# Binding the strand edges of LptC with a minibinder

A β-strand edge poses a particular chemical problem: its backbone amides and carbonyls need partners in the correct register, while the side chains beside it need a complementary surface. This site on LptC, the periplasmic protein of the bacterial lipopolysaccharide export transporter, combines such edges with hydrophobic residues and polar loops. None of these binders has been made or tested, so every structure and binding effect is a prediction.

Target sequence: MTTIISIVTAISMKGSKQALPKPVLQQLPQNIDVAMHKARFTEMSDGTTVWELVAERADYDKNGEVAFLSGIRMEFAKTRSVGAIVVTAAQGEYSSKSRNVRLRGKVHVTTESGASVETESVDYLAATSQFRTAEPVLFRHQRLALAAKGMEFDVMDQKARFHRSVDATVAGL

Starting binder: MKKVIYKELKEDEIVTFKTKDLEDDLLVIVKLGNVVVTFDGEEKTVTIDFDATDEQIEYLKQQ

Here is the predicted structure of the unmutated complex.
């Protein structure tokens, strides 16, 4: 059996026990990560894109269940009220089982509506369509500036909830 | 039973809240354009509703 694609016949993909029907089937020794540059991940629902993530580098574990990411830009398709949501972060993880995304390192969120969030980490929980963090956050939208410890944003409800130690400044319009 | 305050701020008016300073039975609702901010004294949380309707605002006022 050749490696190249390594395995030039389609069989390499159909009869194989390897997790990836990819080129070549390169069944690498244990502990070798598959590294990709400019990796792109997309979540779809009913034919519509829910979010897309591009990472400068993605390293998969040998079972293909978790991708370890660096240099991340994640974008949610236009949501009902805040519009598109863009998140950038230095590192993160994508789980193919849960479809959750964990983002860390100078996390910055902006929305088409003009809101922004700065924090050290945030998780996107696919099962509930929520962004969640327990870290300190700085939030701004229009004349509202808010610092808090912990935040949740429910994409379906278009609501943000800020926990403990909330200091908010609201200036009227 | 909560005390509910609804407020639309004037252009140059600034209000600062710390949730630890809110009375436990106080609910403050602030409208900022099309966004509603709710300060809950019981839970010590702030909720920002980016999709609030006038009906939802009236419901909150009656809490």
């Amino acid at each position: 059996m050749t490696t190249i694609i390594s395995i030039v016949t389609a069989i390499s993909m159909k009869g194989s026990k390897q997790a990836l029907p990819k080129p070549v089937l390169q069944q690498l020794p244990q502990n070798i990560d598959v590294a990709m540059h400019k990796a792109r991940f997309t979540e779809m629902s009913d034919g519509t894109t829910v979010w897309e993530l591009v990472a400068e580098r993605a390293d998969y574990d040998k079972n293909g269940e978790v991708a370890f990411l660096s240099g991340i830009r994640m974008e949610f398709a236009k949501t009902r009220s805040v519009g598109a949501i863009v998140v950038t972060a230095a590192q993160g993880e994508y789980s193919s089982k849960s479809r959750n995304v964990r983002l860390r390192g100078k996390v910055h969120v902006t929305t088409e509506s003009g809101a922004s969030v700065e924090t050290e980490s945030v998780d996107y929980l696919a099962a509930t369509s929520q962004f969640r963090t327990a870290e300190p956050v700085l939030f701004r939208h229009q004349r509202l500036a808010l610092a808090a410890k912990g935040m949740e944003f429910d994409v379906m409800d278009q609501k943000a909830r800020f926990h403990r130690s909330v200091d908010a400044t609201v200036a009227g319009l | 039973m909560k005390k509910v305050i609804y407020k639309e701020l004037k252009e140059d008016e600034i209000v600062t809240f710390k949730t630890k300073d809110l009375e436990d039975d106080l609910l403050v609702i602030v409208k900022l354009g099309n966004v509603v901010v709710t300060f809950d004294g019981e839970e010590k949380t702030v909720t920002i509703d980016f999709d609030a309707t006038d009906e939802q605002i009236e419901y909150l006022k009656q809490q």

The binder has 63 residues, and every residue numbered 80 or higher belongs to the target. Binder residues 13–19 run along target residues 166–172, and binder residues 46–50 pair with target residues 158–162. Each mutant is built from and compared with the reference, the best design so far, which is initially the starting binder.

## 1. p.Asp49Ser

With p.Asp49Ser on the binder, predicted binding is about level with the reference. Aspartate and serine at this strand position both rest against target Lys159. The acid forms no steady salt bridge in the starting design, which may explain why its charge is dispensable here. Asp49 stays.

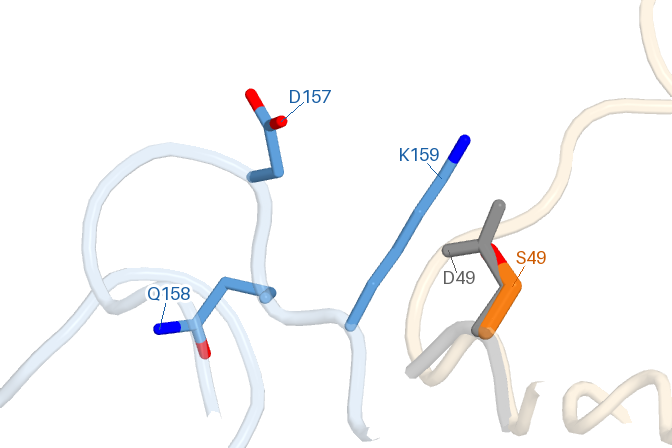
Close-up of p.Asp49Ser near Asp157, Gln158 and Lys159, with the old side chain in gray, the new one in orange and target residues in blue. These views use one predicted model apiece and draw its polar contacts as dashes; the discussion ignores those that don't recur across predictions.

## 2. p.Asp51Trp

With p.Asp51Trp, predicted binding comes out weaker than for the reference. In its loop, binder Asp51 forms a salt bridge with target Arg80 and a hydrogen bond to Ser81. Tryptophan only leans against Arg80. The lost polar interactions seem to outweigh a new salt bridge between binder Asp49 and Lys159, and the mutation is dropped.

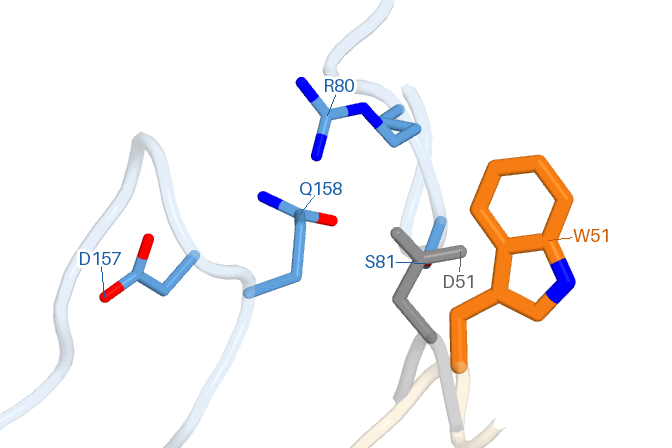
Close-up of p.Asp51Trp with target Arg80, Ser81, Asp157 and Gln158.

## 3. p.Phe39Tyr

In effect, p.Phe39Tyr moves modelled binding neither up nor down. The binder's strand residue Phe39 touches target Ala168, whereas tyrosine makes no lasting contact. Binder Phe17 now meets Ala168 with extra packing and Thr45 hydrogen-bonds to His163, but the Glu43–Arg161 salt bridge disappears. These shifts may cancel out. Phe39 is retained.

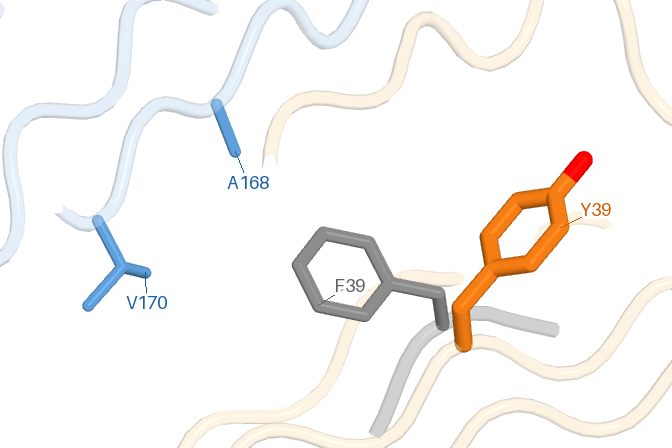
Close-up of p.Phe39Tyr with target Ala168 and Val170.

## 4. p.Glu11Ile

With the reference as the baseline, p.Glu11Ile leaves predicted affinity about the same. The binder's loop glutamate only grazes target Arg143, Gly172 and Leu173. Isoleucine settles against Leu173, a reasonable hydrophobic match, but this contact at the target's terminus apparently adds little. The reference is unchanged.

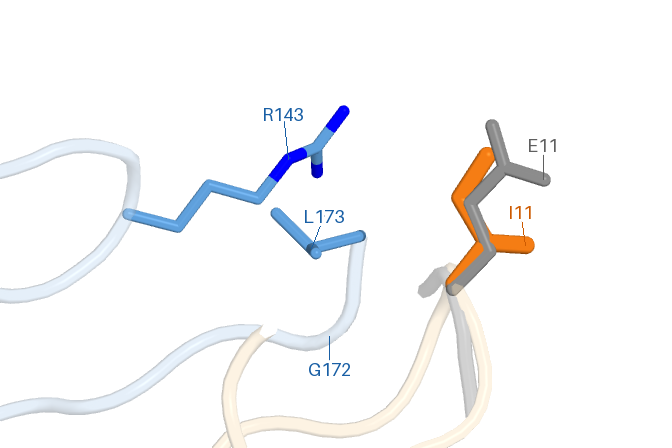
Close-up of p.Glu11Ile with target Arg143, Gly172 and Leu173.

## 5. p.Glu13Arg, p.Asp49Ser and p.Phe50Leu

The mutant carrying p.Glu13Arg, p.Asp49Ser and p.Phe50Leu shows a large loss of predicted affinity. It cannot be placed reliably on the target, so its contacts are unknown. In the reference, binder Phe50 sits among Val82, Phe139, His141, Phe153 and Gln158, and Glu13 pairs with the Gly172 backbone. Since Ser49 alone is neutral, the smaller side chain at 50 and the charge reversal at 13 are the likelier causes. None is kept.

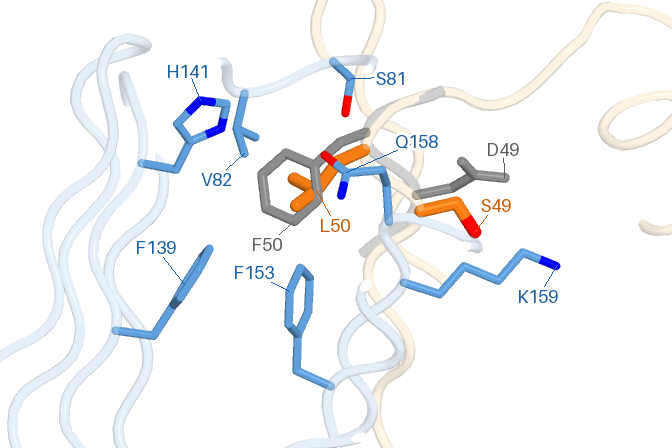
Close-up of p.Phe50Leu and p.Asp49Ser with target residues including Val82, Phe139, Phe153 and Lys159.

## 6. p.Ile14Glu

The p.Ile14Glu binder is predicted to bind more strongly than the reference. Either side chain at this strand position lies against target Ala171, and the glutamate gains no salt bridge. Its neighbors change instead: the Glu13 backbone hydrogen-bonds to target Arg143, and Val15 now nestles against Val170. The benefit may come from a small reseating of the strand. This mutant becomes the reference.

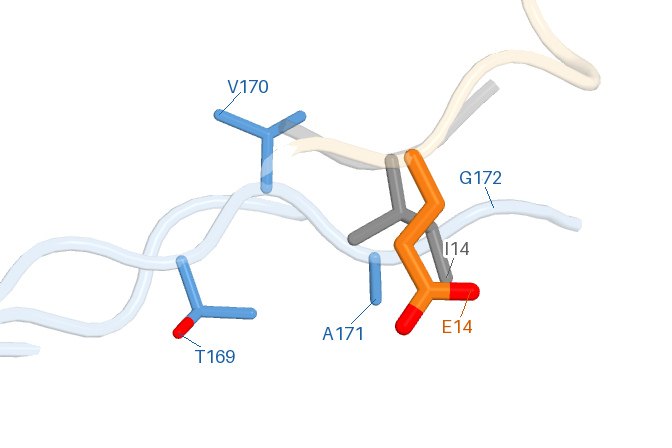
Close-up of p.Ile14Glu with target Thr169, Val170, Ala171 and Gly172.

## 7. p.Asp12Asn, p.Val46Trp and p.Phe50Leu

With p.Asp12Asn, p.Val46Trp and p.Phe50Leu on the binder, predicted binding is far below the reference. Loop position 12 remains marginal to the interface. Trp46 keeps its backbone bond to target Phe162 but loses valine's contact with Leu146. Leu50 still reaches Val82 and the Gln158 backbone, but no longer Phe139, His141 or Phe153. Poorer hydrophobic fit at either position could explain the drop, and the mutant is discarded.

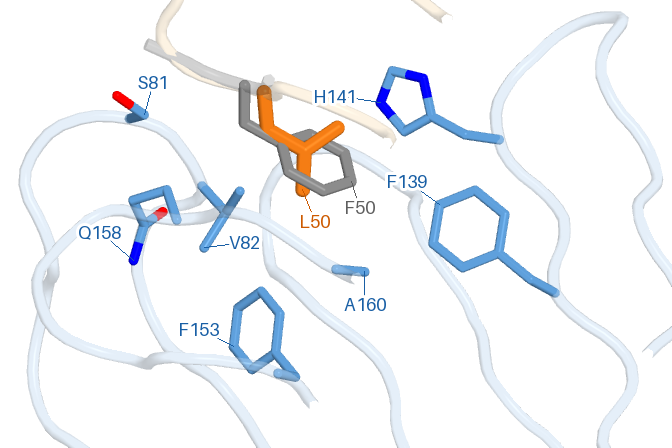
Close-up of p.Phe50Leu with target residues including Val82, Phe139, His141 and Phe153.

## 8. p.Phe17Leu, p.Thr47Pro and p.Ile48Ala

With p.Phe17Leu, p.Thr47Pro and p.Ile48Ala, computed binding comes out much weaker, and no dependable binding mode emerges. In the reference, binder Phe17 pairs with the Ala168 backbone, while Ile48 contacts target Phe139, Leu144 and Phe162. Alanine would leave much of that space empty, and proline, lacking an amide hydrogen, could disrupt the strand beside it. The effects cannot be separated, and all are rejected.

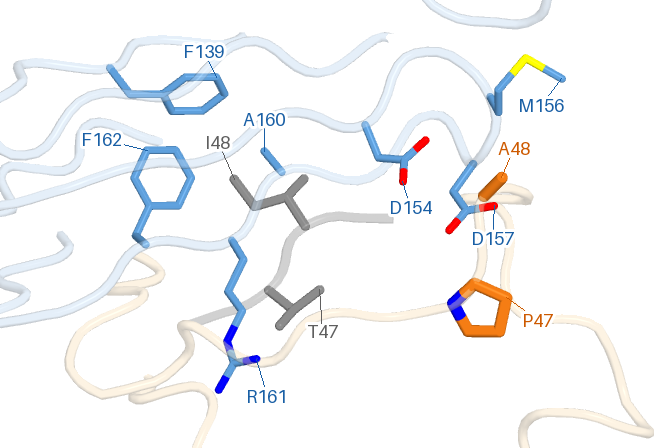
Close-up of p.Ile48Ala and p.Thr47Pro, laid onto the earlier design's pose, with target residues including Phe139, Ala160, Arg161 and Phe162.

## 9. p.Glu14Tyr

Overall, p.Glu14Tyr pushes predicted binding downward. Tyrosine touches target Ala171 just as glutamate does. Binder Glu13 gains a backbone bond to Gly172, but Glu11 loses its pairing with Leu173 and Thr19 loses a hydrogen bond to Val166. The bulky ring may disturb how the whole strand lies. Glu14 stays in the reference.

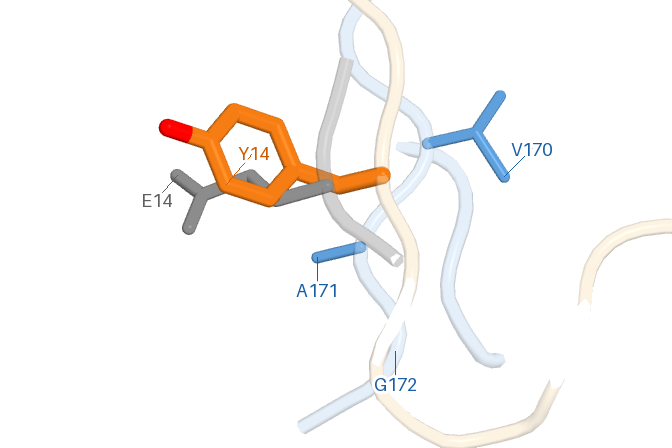
Close-up of p.Glu14Tyr with target Val170, Ala171 and Gly172.

## 10. p.Glu14Ile, p.Phe17Ile and p.Leu32Arg

Relative to the reference, p.Glu14Ile, p.Phe17Ile and p.Leu32Arg together raise predicted affinity. Position 14 returns to its original residue and still touches Ala171, and Ile17 preserves the backbone bond to Ala168. The clearest contact change is at binder strand position 32. Leucine lies against target Leu144 and Val170, whereas arginine hydrogen-bonds to Gln142 and the His141 backbone and rests along Gly172 and Leu173.

A long side chain with a hydrogen-bond-donating tip plausibly suits this polar turn, though no mutant isolates its contribution. Nearby, binder Leu9 gains contact with Ala171 and Gly172, while residues 10 and 13 give up backbone bonds to Arg143. All three mutations enter the new reference.

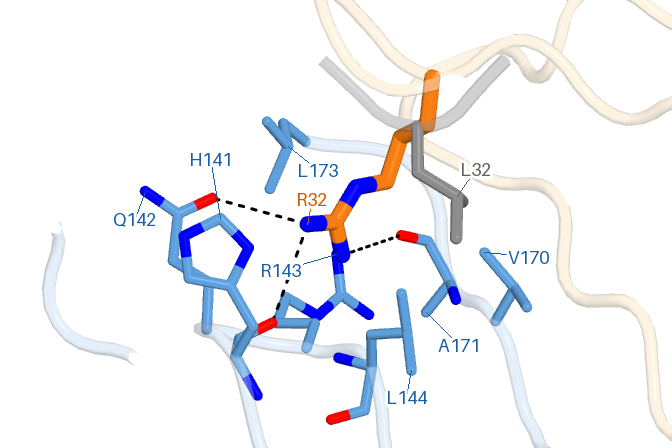
Close-up of p.Leu32Arg with target residues including His141, Gln142, Leu144, Val170 and Leu173.

## 11. p.Asp51Glu

The p.Asp51Glu mutant is at about parity with the reference in predicted affinity. The longer acid keeps the salt bridge to target Arg80 and the hydrogen bond to Ser81, and also reaches Gln158. Next door, binder Phe50 loses its bond to Ser81 and its contact with His141. Either carboxylate appears to serve, and Asp51 stays.

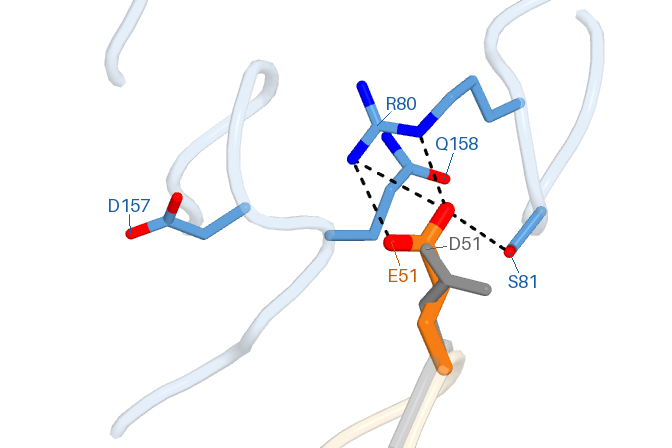
Close-up of p.Asp51Glu with target Arg80, Ser81, Asp157 and Gln158.

## 12. p.Leu9Pro, p.Asp12Gly and p.Asp51Glu

The binder with p.Leu9Pro, p.Asp12Gly and p.Asp51Glu is expected to bind far more weakly than the reference. Leu9 covers target Val170, Ala171 and Gly172, which proline hardly reaches. Position 12 stays clear of the target, and binder Arg32 loses its bond to His141. Glu51 still engages Arg80 and is neutral alone, so the loop mutations are the likely cause, through lost packing or altered backbone shape. The mutant is dropped.

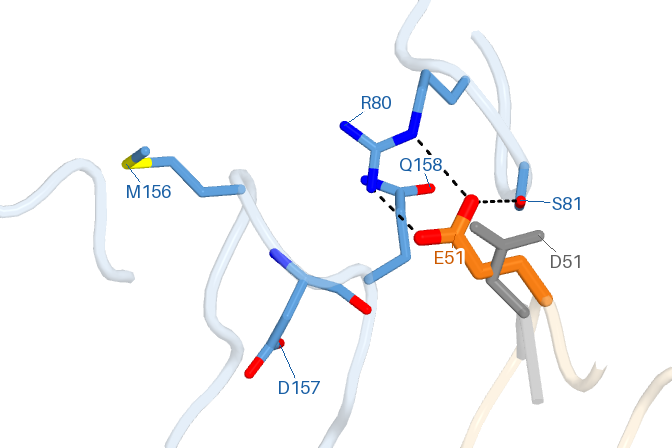
Close-up of p.Asp51Glu with target residues including Arg80, Ser81 and Gln158.

## 13. p.Leu9Tyr, p.Arg32Ala and p.Asp51Gly

With p.Leu9Tyr, p.Arg32Ala and p.Asp51Gly on the binder, modelled binding is sharply down. Of leucine's partners, Tyr9 retains only target Val170. Ala32 is too short to hydrogen-bond to His141 or Gln142, and Gly51 has no side chain to offer Arg80 or Ser81. Both ends of the interface lose contacts, so no single mutation can be blamed. The reference stands.

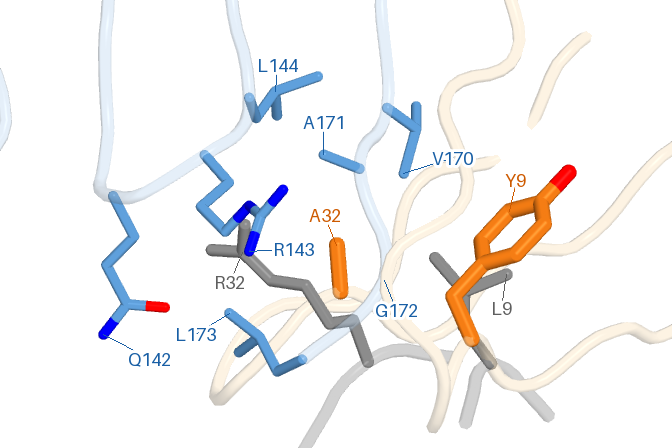
Close-up of p.Arg32Ala and p.Leu9Tyr with target residues including Gln142, Val170, Ala171 and Gly172.

## 14. p.Glu11Gln, p.Ile17Met and p.Phe50Tyr

With p.Glu11Gln, p.Ile17Met and p.Phe50Tyr, predicted binding comes out about equal to the reference. Binder Gln11 stays against target Leu173 and adds a backbone bond to Arg143, while Met17 maintains the pairing with Ala168. Tyr50 gives up contact with Phe139 and Phe153 but hydrogen-bonds to His141. Polar gains may offset the lost aromatic packing. These mutations are not carried forward.

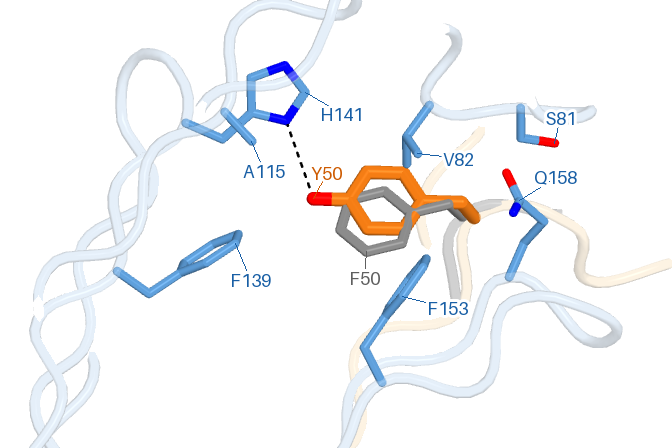
Close-up of p.Phe50Tyr with target residues including Val82, Phe139, His141, Phe153 and Gln158.

## 15. p.Lys44Leu, p.Phe50Tyr and p.Gln56Lys

Together, p.Lys44Leu, p.Phe50Tyr and p.Gln56Lys push predicted binding steeply downward, leaving the binder's placement uncertain. In the reference, strand residue Lys44 only brushes target His163 and Val166, and helical Gln56 has no persistent target contact. Tyr50 is tolerated in the previous mutant, so its effect may depend on the accompanying mutations. The contacts do not explain this result, and the mutant is set aside.

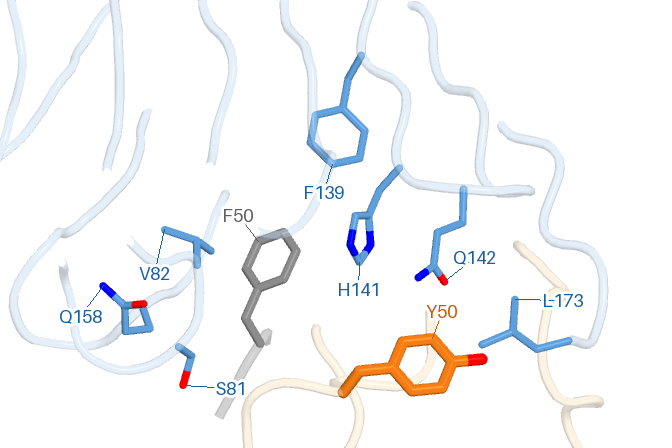
Close-up of p.Phe50Tyr, laid onto the earlier design's pose, with target residues including Val82, Phe139, His141 and Gln158.

## 16. p.Leu9Ala, p.Ile14Thr and p.Arg32Leu

Taking the reference as the baseline, p.Leu9Ala, p.Ile14Thr and p.Arg32Leu lower predicted affinity. Ala9 largely withdraws from target residues 170–172. Leu32 returns to Leu144 and Val170, forfeiting arginine's hydrogen bonds. Thr14 keeps the Ala171 contact and adds a bond to the Gly172 backbone, which apparently does not make up for those losses. None is adopted.

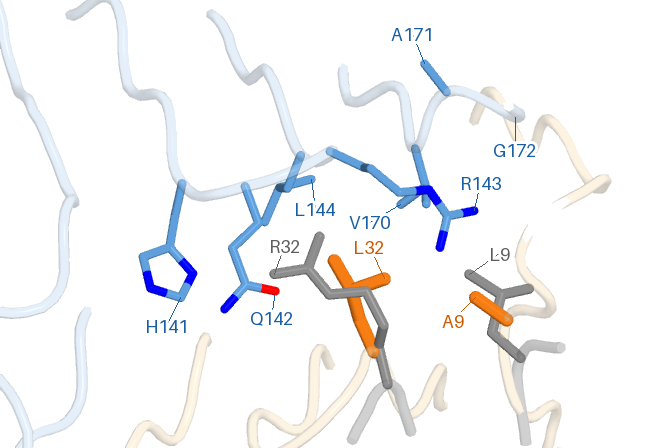
Close-up of p.Arg32Leu and p.Leu9Ala with target residues including His141, Gln142, Leu144 and Val170.

## 17. p.Glu11Leu, p.Glu13Asn and p.Val15Thr

The mutant with p.Glu11Leu, p.Glu13Asn and p.Val15Thr gives a large predicted loss of affinity. Asn13 and Thr15 preserve the backbone bonds to target Gly172 and Val170, but Leu11 slips away from Leu173. Binder Arg32, although unmutated, loses its hydrogen bonds to His141 and Gln142. This suggests that the arginine depends on the nearby loop and strand for its position. The reference is retained.

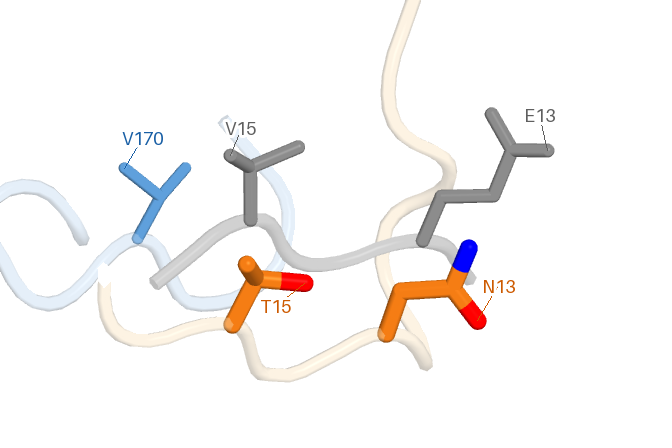
Close-up of p.Val15Thr and p.Glu13Asn with target Val170.

## 18. p.Glu11Leu, p.Val15Tyr and p.Phe50Ser

The binder with p.Glu11Leu, p.Val15Tyr and p.Phe50Ser is predicted to bind much more weakly than the reference, and it finds no credible arrangement on the target. In the reference, binder Glu11 touches Leu173 and Val15 pairs with Val170. Tyrosine could crowd that pairing, while the small, polar serine would vacate the aromatic pocket around position 50. Their shares of the loss are unknown, and none is kept.

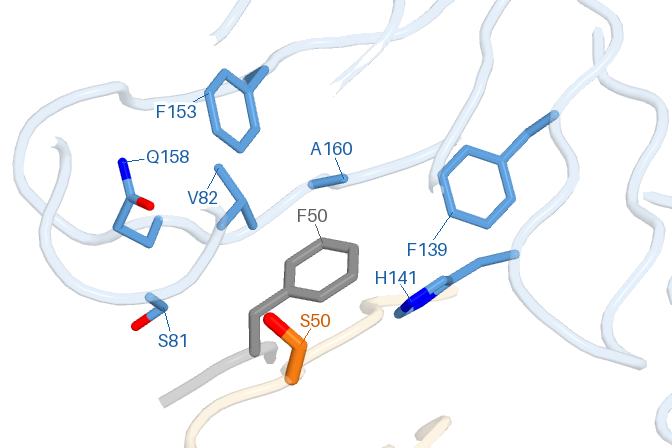
Close-up of p.Phe50Ser with target residues including Val82, Phe139, His141 and Phe153.

## The resulting binder

The best design overall is mutant 10. Because position 14 has reverted, it differs from the start only by p.Phe17Ile and p.Leu32Arg. Its predicted binding is far better than the starting binder's, and its interface is modelled with confidence.

Final binder: MKKVIYKELKEDEIVTIKTKDLEDDLLVIVKRGNVVVTFDGEEKTVTIDFDATDEQIEYLKQQ

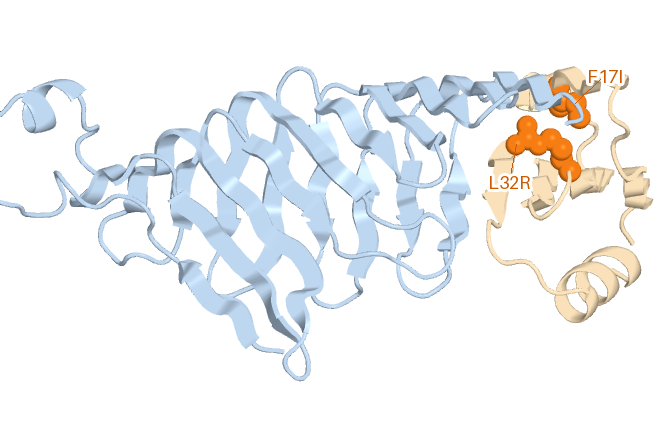
The whole final complex, with the target in pale blue, the binder in pale orange and the side chains that differ from the start as orange spheres.

## What LptC wants from a binder

The predictions favor backbone pairing along both target strands: binder positions 13, 15, 17 and 19 with Gly172, Val170, Ala168 and Val166, and positions 46, 48 and 50 with Phe162, Ala160 and Gln158. The favored hydrophobic side chains are branched aliphatics at 46 and 48, an aromatic ring at 50 facing Val82, Phe139, His141 and Phe153, and leucine at 9 over residues 170–172. Among polar groups, they favor an acid at 51 for Arg80 and Ser81, and arginine at 32 for His141 and Gln142. Apart from position 51, these side-chain preferences rest on combined mutations and are less certain.

Positions 11, 17, 39 and 49 tolerate some substitution in the models, and position 14 appears to depend on its context. The predictions argue against tyrosine at 14, removing the acid at 51, shrinking the side chains at 9, 32, 48 or 50, placing proline in a pairing strand, and loop changes that dislodge Arg32.